User: The target is a bacterial N-acetyltransferase domain-containing protein.

Target sequence: MVSTERLVIKPLNLSQLKKYTLANGSLEEELNINYITRAVSPGLKAALEYTIIPNMADMNHDYLFYTLWAIISKDTNHLIGDLCFIGEPNEEGAIEIGYGIYEMFRNKGYMREAISGMICWAGKQEKVKSIIAHTMKSNHESYALLIKNNFRKIDEMEFLYKWQVNLSSPP

Starting nanobody, numbered sequentially along its chain: EVQLVESGGGLVQAGGSLRLSCAASGSIFSIIMMGWYRQAPGKQRVVVASILSTGIKLYSNSVKGRFTISRDNAKNTVYLQMNSLKPEDTAVYYCWLLAALGRQYWGQGTQVTVSS

Predicted complex (target, then binder):
């Protein structure tokens, strides 16, 4: 569990992840947080069904690098978004991060703060040396989040930029 | 490792349709994007269509409205439905997969020839 100034960022276990997907308030009841009507986007639903949940079922995986981390606002006690890592560190110590925030909570610095908290968490993991992110070239909002967290663009593909932040650098 | 196998290419008359398939096998965790590139004779390989793991679909301008990308996640298979084919669509079509950390995989290619 990661705590920031305004956020609690909690890794979901398999049971909680299934409740997250139902989007019926059962996760919020278990976590003792306020319910707000939410939908799991078609893209996130596909990622949960075909990638995240199957990877969680593999007992050889460190679930912290495969599950969804729920982002909870301390101010409103609501679930406001999520993030995940996409696998355990490779031999060079790199992990990848994906994230999303619900539209009504955008433009309040929450995702920037969440990513900053996760960078701090990742820096405490012995085998993690860097974090990779991919962004759509058209997603200008995501650039600002990454730049403000000291990611630098390291590669370019047709539709995507590849970004990196090194965790071995001193603050 | 990941292997990509394309099928569905062939010869078709202008205005016709083809459906390409690409099956992914092997250690296929952490897929960011799958898609199709094509290479016409004497030209560079260029993107045709892509689908993100989130379901977002992206198309080059030359194929928008004519081609549809889709994915069967249970089979780890991506499809390209190609309608209203034109002679300029003639190319070798390559399946492409982007895995986490930017690792890329390519299929062997399948020939599509559009006669007029």
């Amino acid at each position: 569990m990661v705590s920031t100034e305004r956020l609690v960022i909690k890794p979901l276990n398999l049971s909680q992840l299934k409740k997250y997907t139902l989007a019926n308030g059962s996760l919020e009841e278990e976590l003792n947080i306020n319910y707000i009507t939410r939908a799991v986007s078609p893209g996130l639903k596909a990622a949960l069904e075909y990638t995240i949940i199957p990877n969680m079922a593999d007992m050889n995986h460190d679930y912290l690098f495969y599950t969804l981390w729920a982002i909870i606002s301390k101010d409103t006690n609501h679930l406001i978004g999520d993030l995940c890592f996409i696998g355990e560190p490779n031999e060079e110590g790199a992990i990848e991060i994906g994230y999303g925030i619900y539209e009504m909570f955008r433009n309040k610095g929450y995702m920037r703060e969440a990513i900053s908290g996760m960078i701090c968490w990742a820096g405490k993991q012995e085998k993690v040396k860097s974090i990779i992110a991919h962004t759509m070239k058209s997603n200008h909002e995501s650039y600002a989040l990454l730049i403000k967290n000291n990611f630098r663009k390291i590669d370019e593909m047709e539709f995507l930029y590849k970004w990196q932040v090194n965790l071995s650098s001193p603050p | 490792e990941v292997q990509l196998v394309e099928s569905g290419g062939g010869l078709v008359q202008a205005g016709g349709s083809l459906r390409l398939s690409c099956a992914a096998s092997g250690s296929i965790f952490s897929i960011i994007m799958m898609g199709w590139y094509r290479q016409a004779p004497g030209k560079q390989r260029v993107v045709v269509a892509s689908i993100l793991s989130t379901g977002i679909k992206l198309y080059s301008n030359s194929v928008k409205g004519r081609f549809t990308i889709s994915r069967d996640n249970a089979k780890n298979t991506v499809y390209l439905q190609m309608n209203s084919l034109k002679p300029e669509d003639t190319a070798v079509y390559y399946c492409w997969l982007l895995a986490a950390l930017g690792r890329q995989y390519w299929g062997q290619g399948t020939q599509v020839t559009v006669s007029s």

All structures and binding effects here are predicted rather than measured.

What does L52K+L101F do in the first trial?

Model: Predicted binding is much weaker. In the starting nanobody, CDR2's L52 rests on target M136. CDR3's L101 nestles among target N90, A94, I95, E96 and I132, and its backbone hydrogen-bonds to E96 and K162. The variant has no reliable pose, so a misplaced charge or an oversized ring is only a possible explanation. The start remains the working design.

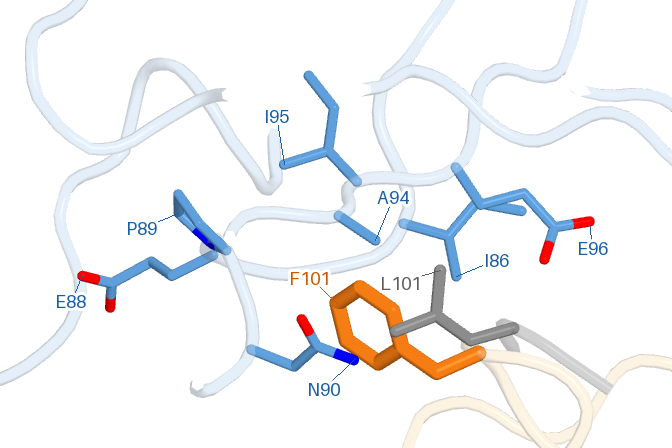
L101F is overlaid on the earlier pose near target N90, A94, I95 and E96, with the old side chain gray, the new one orange and target residues blue. Throughout, dashed lines are the polar contacts of just the one model drawn; a bond that most other predictions lack is treated as absent in the text.

User: What about M33Q+L52V?

Model: It comes out far behind in the prediction. CDR1's M33 ordinarily meets target L160, a hydrophobic pairing like that of binder L52 with target M136. Polar glutamine and shorter valine may cover this patch poorly, though the new contacts are uncertain.

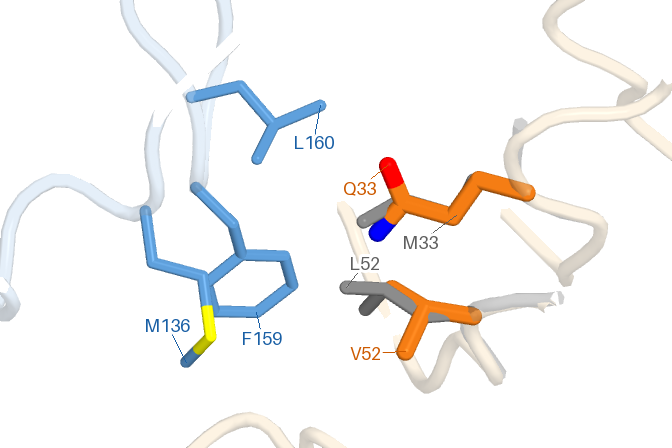
M33Q+L52V is overlaid on the earlier pose beside target M136, F159 and L160.

User: How does S30N+S53N+L98R+L101D fare?

Model: It is predicted to be very harmful. The binder's serines only graze the target, S30 at I86 and G87, and S53 at G43. In CDR3, L98 lies against target M157 and L101 fills its pocket. Charging both leucine positions is a plausible cause, since burying a charge is costly, but no change is tested alone.

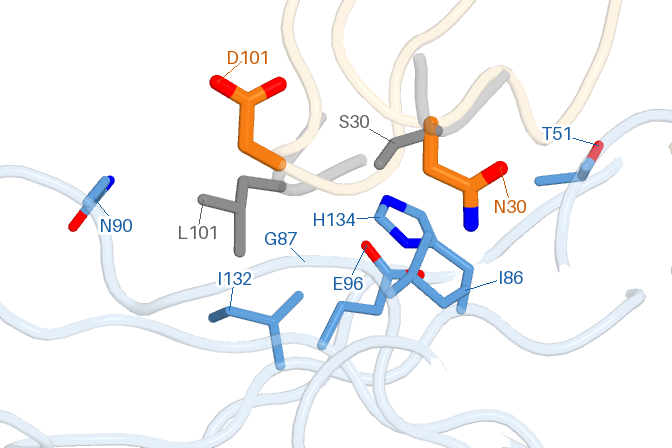
S30N+L101D is overlaid on the earlier pose near target I86, G87, E96 and I132.

User: And F29Y+S50T+Y59L+L101F?

Model: Predicted affinity is far lower. Binder F29 normally touches target N55, and binder S50 meets target F159, while Y59 has no lasting partner. The variant cannot be placed with confidence. Phenylalanine again replaces L101, hinting at a poor fit for the ring, although the other changes could also be responsible.

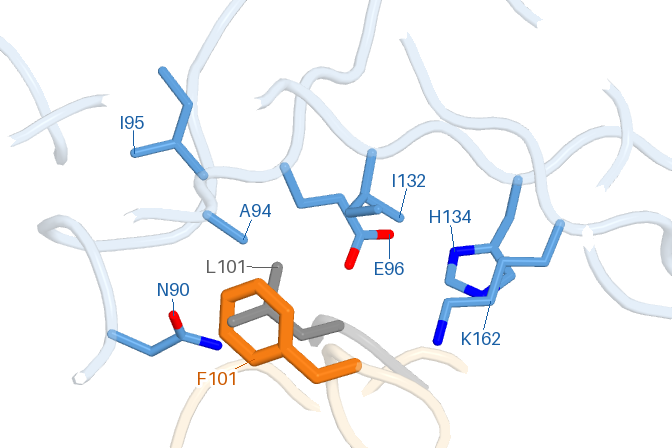
L101F is shown among target N90, A94, I95, E96 and I132.

User: What happens with T54L+G102H?

Model: The pair is predicted to diminish binding sharply. CDR2's T54 starts with a backbone-to-backbone hydrogen bond to target G43, and CDR3's G102 skims target E96, H134 and K162. Leucine could in principle keep that bond, whereas histidine may need room that glycine does not. No dependable pose settles the question.

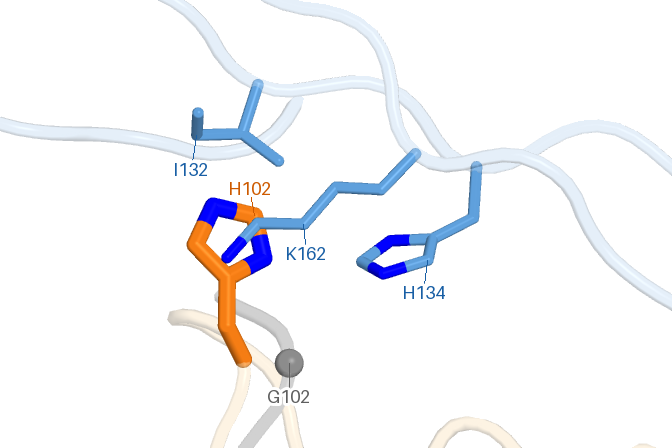
G102H is overlaid on the earlier pose beside target I132, H134 and K162.

User: What does F29N+S30N+I32Y+Y59M give?

Model: Much weaker predicted binding. CDR1 loses the ring that meets target N55, and its I32, which leans on target H134, becomes a larger tyrosine. Lost contact or crowding there seems a likelier cause than the more peripheral binder positions 30 and 59.

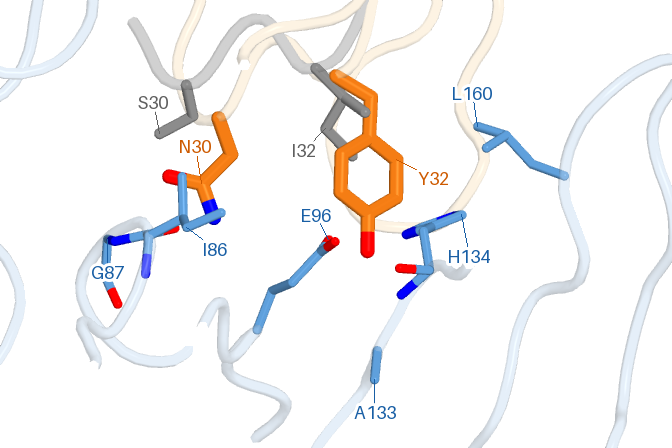
S30N+I32Y is overlaid on the earlier pose near target I86, G87, E96 and H134.

User: How about S30W+I32Y+G102H+Q104L?

Model: This trial also comes out far behind in the prediction. Binder Q104 only brushes target M157, and the other changes all add rings near target I86 or H134. That may overfill the interface, but the variant's placement is too uncertain to tell.

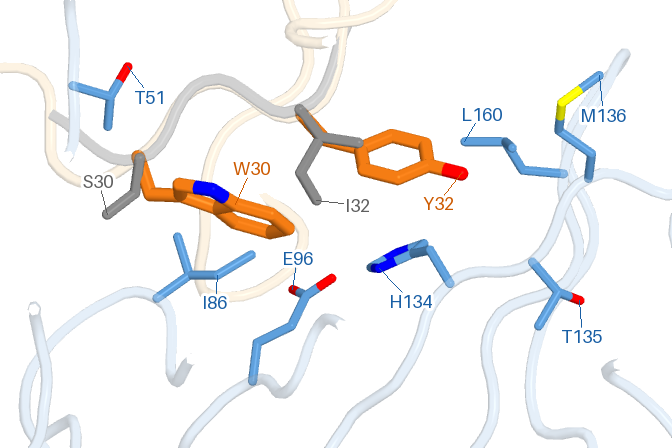
S30W+I32Y is overlaid on the earlier pose near target I86, E96 and H134.

User: And I32V+L58G?

Model: Predicted affinity is much lower. CDR2's L58 spans target M136 and F159, and glycine removes that side chain while loosening the backbone. Valine shortens the binder residue facing target H134. Either loss could matter.

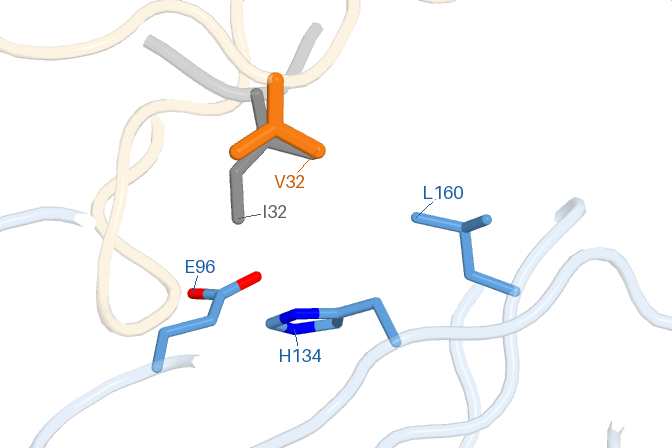
I32V is shown beside target E96, H134 and L160.

User: What comes of I32T+S53F+Y59L+L101E?

Model: The set is predicted to be strongly harmful, with no trustworthy pose. Glutamate at binder 101 might be repelled by target E96, and threonine offers target H134 less hydrophobic surface. The effects of binder positions 53 and 59 cannot be separated from these.

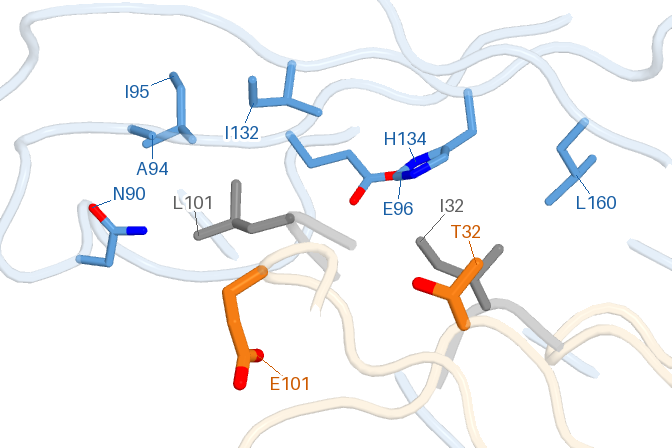
I32T+L101E is shown with target N90, E96, I132 and H134.

User: What about F29Y+S30R+M33R+Y59F?

Model: Predicted binding is far weaker. The aromatic swaps are chemically modest, but long, charged arginines replace binder residues near target I86 and L160. Those hydrophobic neighbors may suit them poorly.

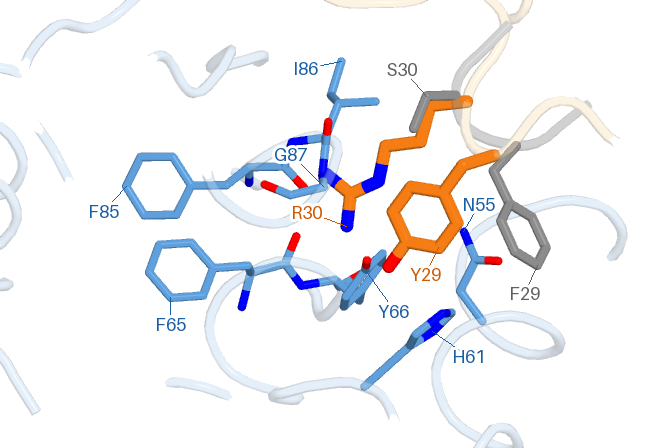
F29Y+S30R is overlaid on the earlier pose near target N55, I86 and G87.

User: How does I32T+G55K do?

Model: It is predicted to diminish binding greatly. Threonine again makes the partner of target H134 smaller and more polar. CDR2's G55 lightly touches target G43, and lysine might crowd that spot or strain the loop. No clear pose distinguishes these possibilities.

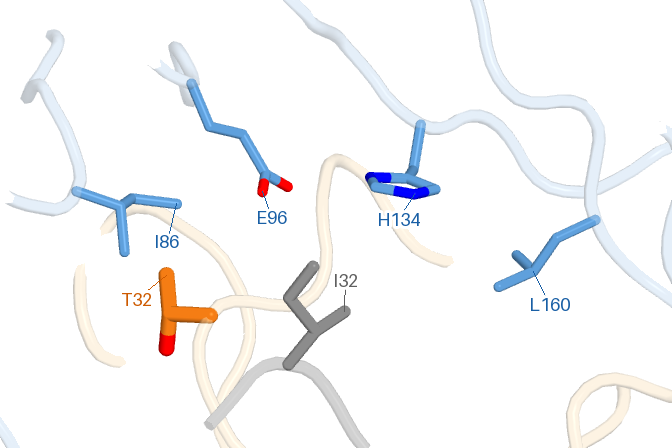
I32T is shown beside target I86, E96, H134 and L160.

User: And L58R+G102S?

Model: It comes out far behind in the prediction, so the start is still the working design. Arginine brings charge to the position covering target M136 and F159, while serine adds a side chain near target H134 and K162. Either might disturb the fit.

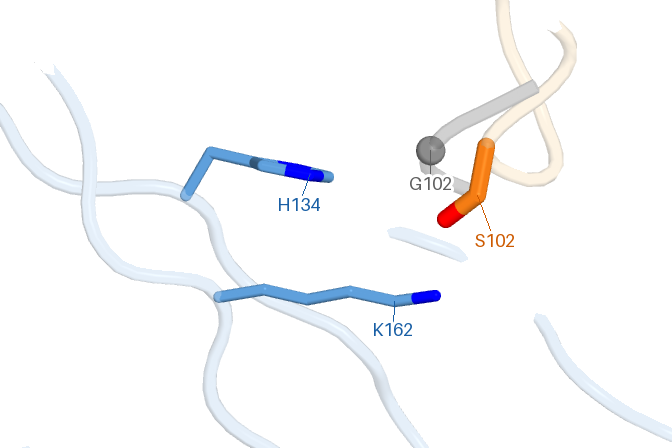
G102S is overlaid on the earlier pose beside target H134 and K162.

User: What does I31T+L52M+S53N+T54F do?

Model: It is predicted to boost binding, and all four changes enter the working design. Where T54 makes a backbone hydrogen bond to target G43, F54 lies against G43, L44 and A47 of the target's helix. Binder M52 keeps the contact with target M136, N53 grazes target A47 as well as G43, and position 31 still has no steady partner.

Glycine and alanine leave a shallow helix surface that can accommodate a ring, so F54 is a plausible contributor, though this trial does not isolate it.

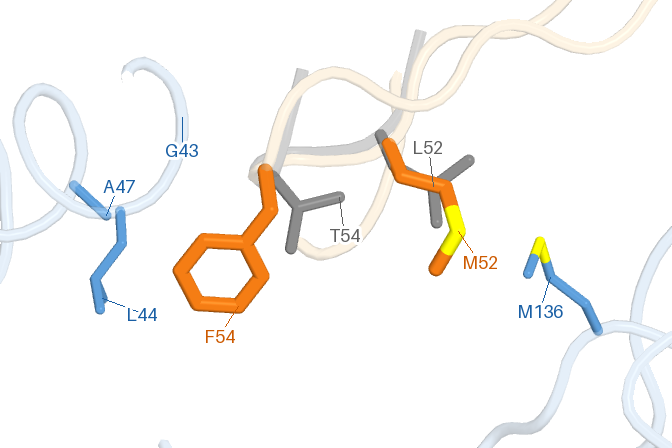
L52M+T54F is shown with target G43, L44, A47 and M136.

User: What about I56E+L58A on that design?

Model: Predicted affinity is higher, and both changes join the working design. CDR2's E56 still meets target M136, perhaps through the nonpolar stem of its side chain. A58 gives up target M136 but keeps F159, and binder L98 gains a contact with target H134.

A small shift in seating may be involved, but the contacts do not clearly explain the gain. Position 58 evidently does not need leucine here. The earlier glycine and arginine come with different companion changes, so they are not directly comparable.

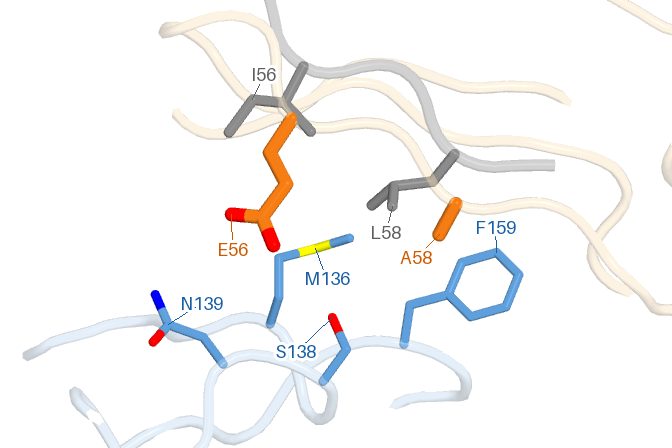
I56E+L58A is shown near target M136, S138, N139 and F159.

User: How does E56D+L101Y fare?

Model: Predicted binding is much weaker, and neither change is kept. Shorter aspartate would bring its charge closer to the binder's backbone and might lose target M136. Tyrosine may be too bulky for L101's pocket, in line with the phenylalanine trials. Without a reliable pose, both remain inferences.

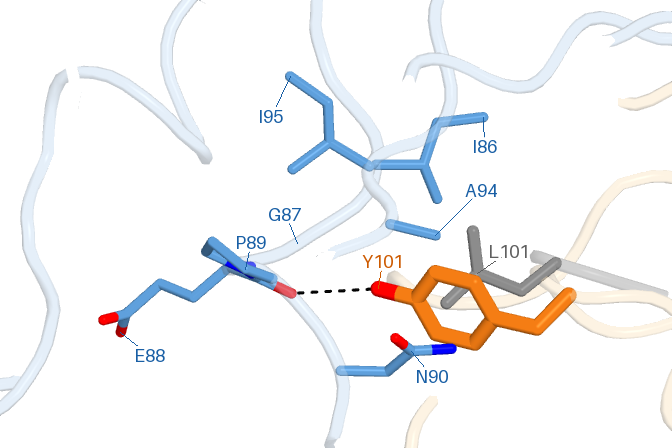
L101Y is shown near target I86, N90, A94 and I95.

User: Which design is best overall, and what does this target want?

Model: The best carries I31T+L52M+S53N+T54F+I56E+L58A. It comes out far ahead of the start in the prediction, with moderate confidence in its interface.

Final sequence: EVQLVESGGGLVQAGGSLRLSCAASGSIFSTIMMGWYRQAPGKQRVVVASIMNFGEKAYSNSVKGRFTISRDNAKNTVYLQMNSLKPEDTAVYYCWLLAALGRQYWGQGTQVTVSS

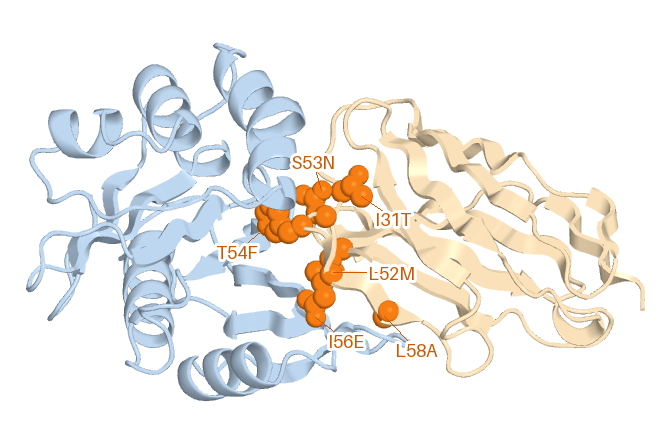
The final complex shows the target in pale blue and the binder in pale orange, with side chains that differ from the start as orange spheres.

The predictions favor a largely hydrophobic interface with CDR3 preserved. Leucine at binder 101 fits among target N90, A94, I95, E96 and I132, with backbone hydrogen bonds to E96 and K162. Binder I32 and L98 supply aliphatic contacts to target H134, W96 and L98 cover target M157, and M33 meets target M136 and L160. The framework contributes too, with V47 on target E158 and F159, and N73 and A74 on target Y50.

CDR2 has room for change. The favored combination has an aromatic ring at 54 against the target's helix, flexible methionine at 52 and glutamate at 56 beside target M136, and small alanine at 58 on target F159.

The predictions disfavor combinations that put rings or acids at binder 101, replace I32, make 33 polar or charged, or enlarge G102. Since every trial bundles changes, these preferences are firmer for the combinations than for any single position.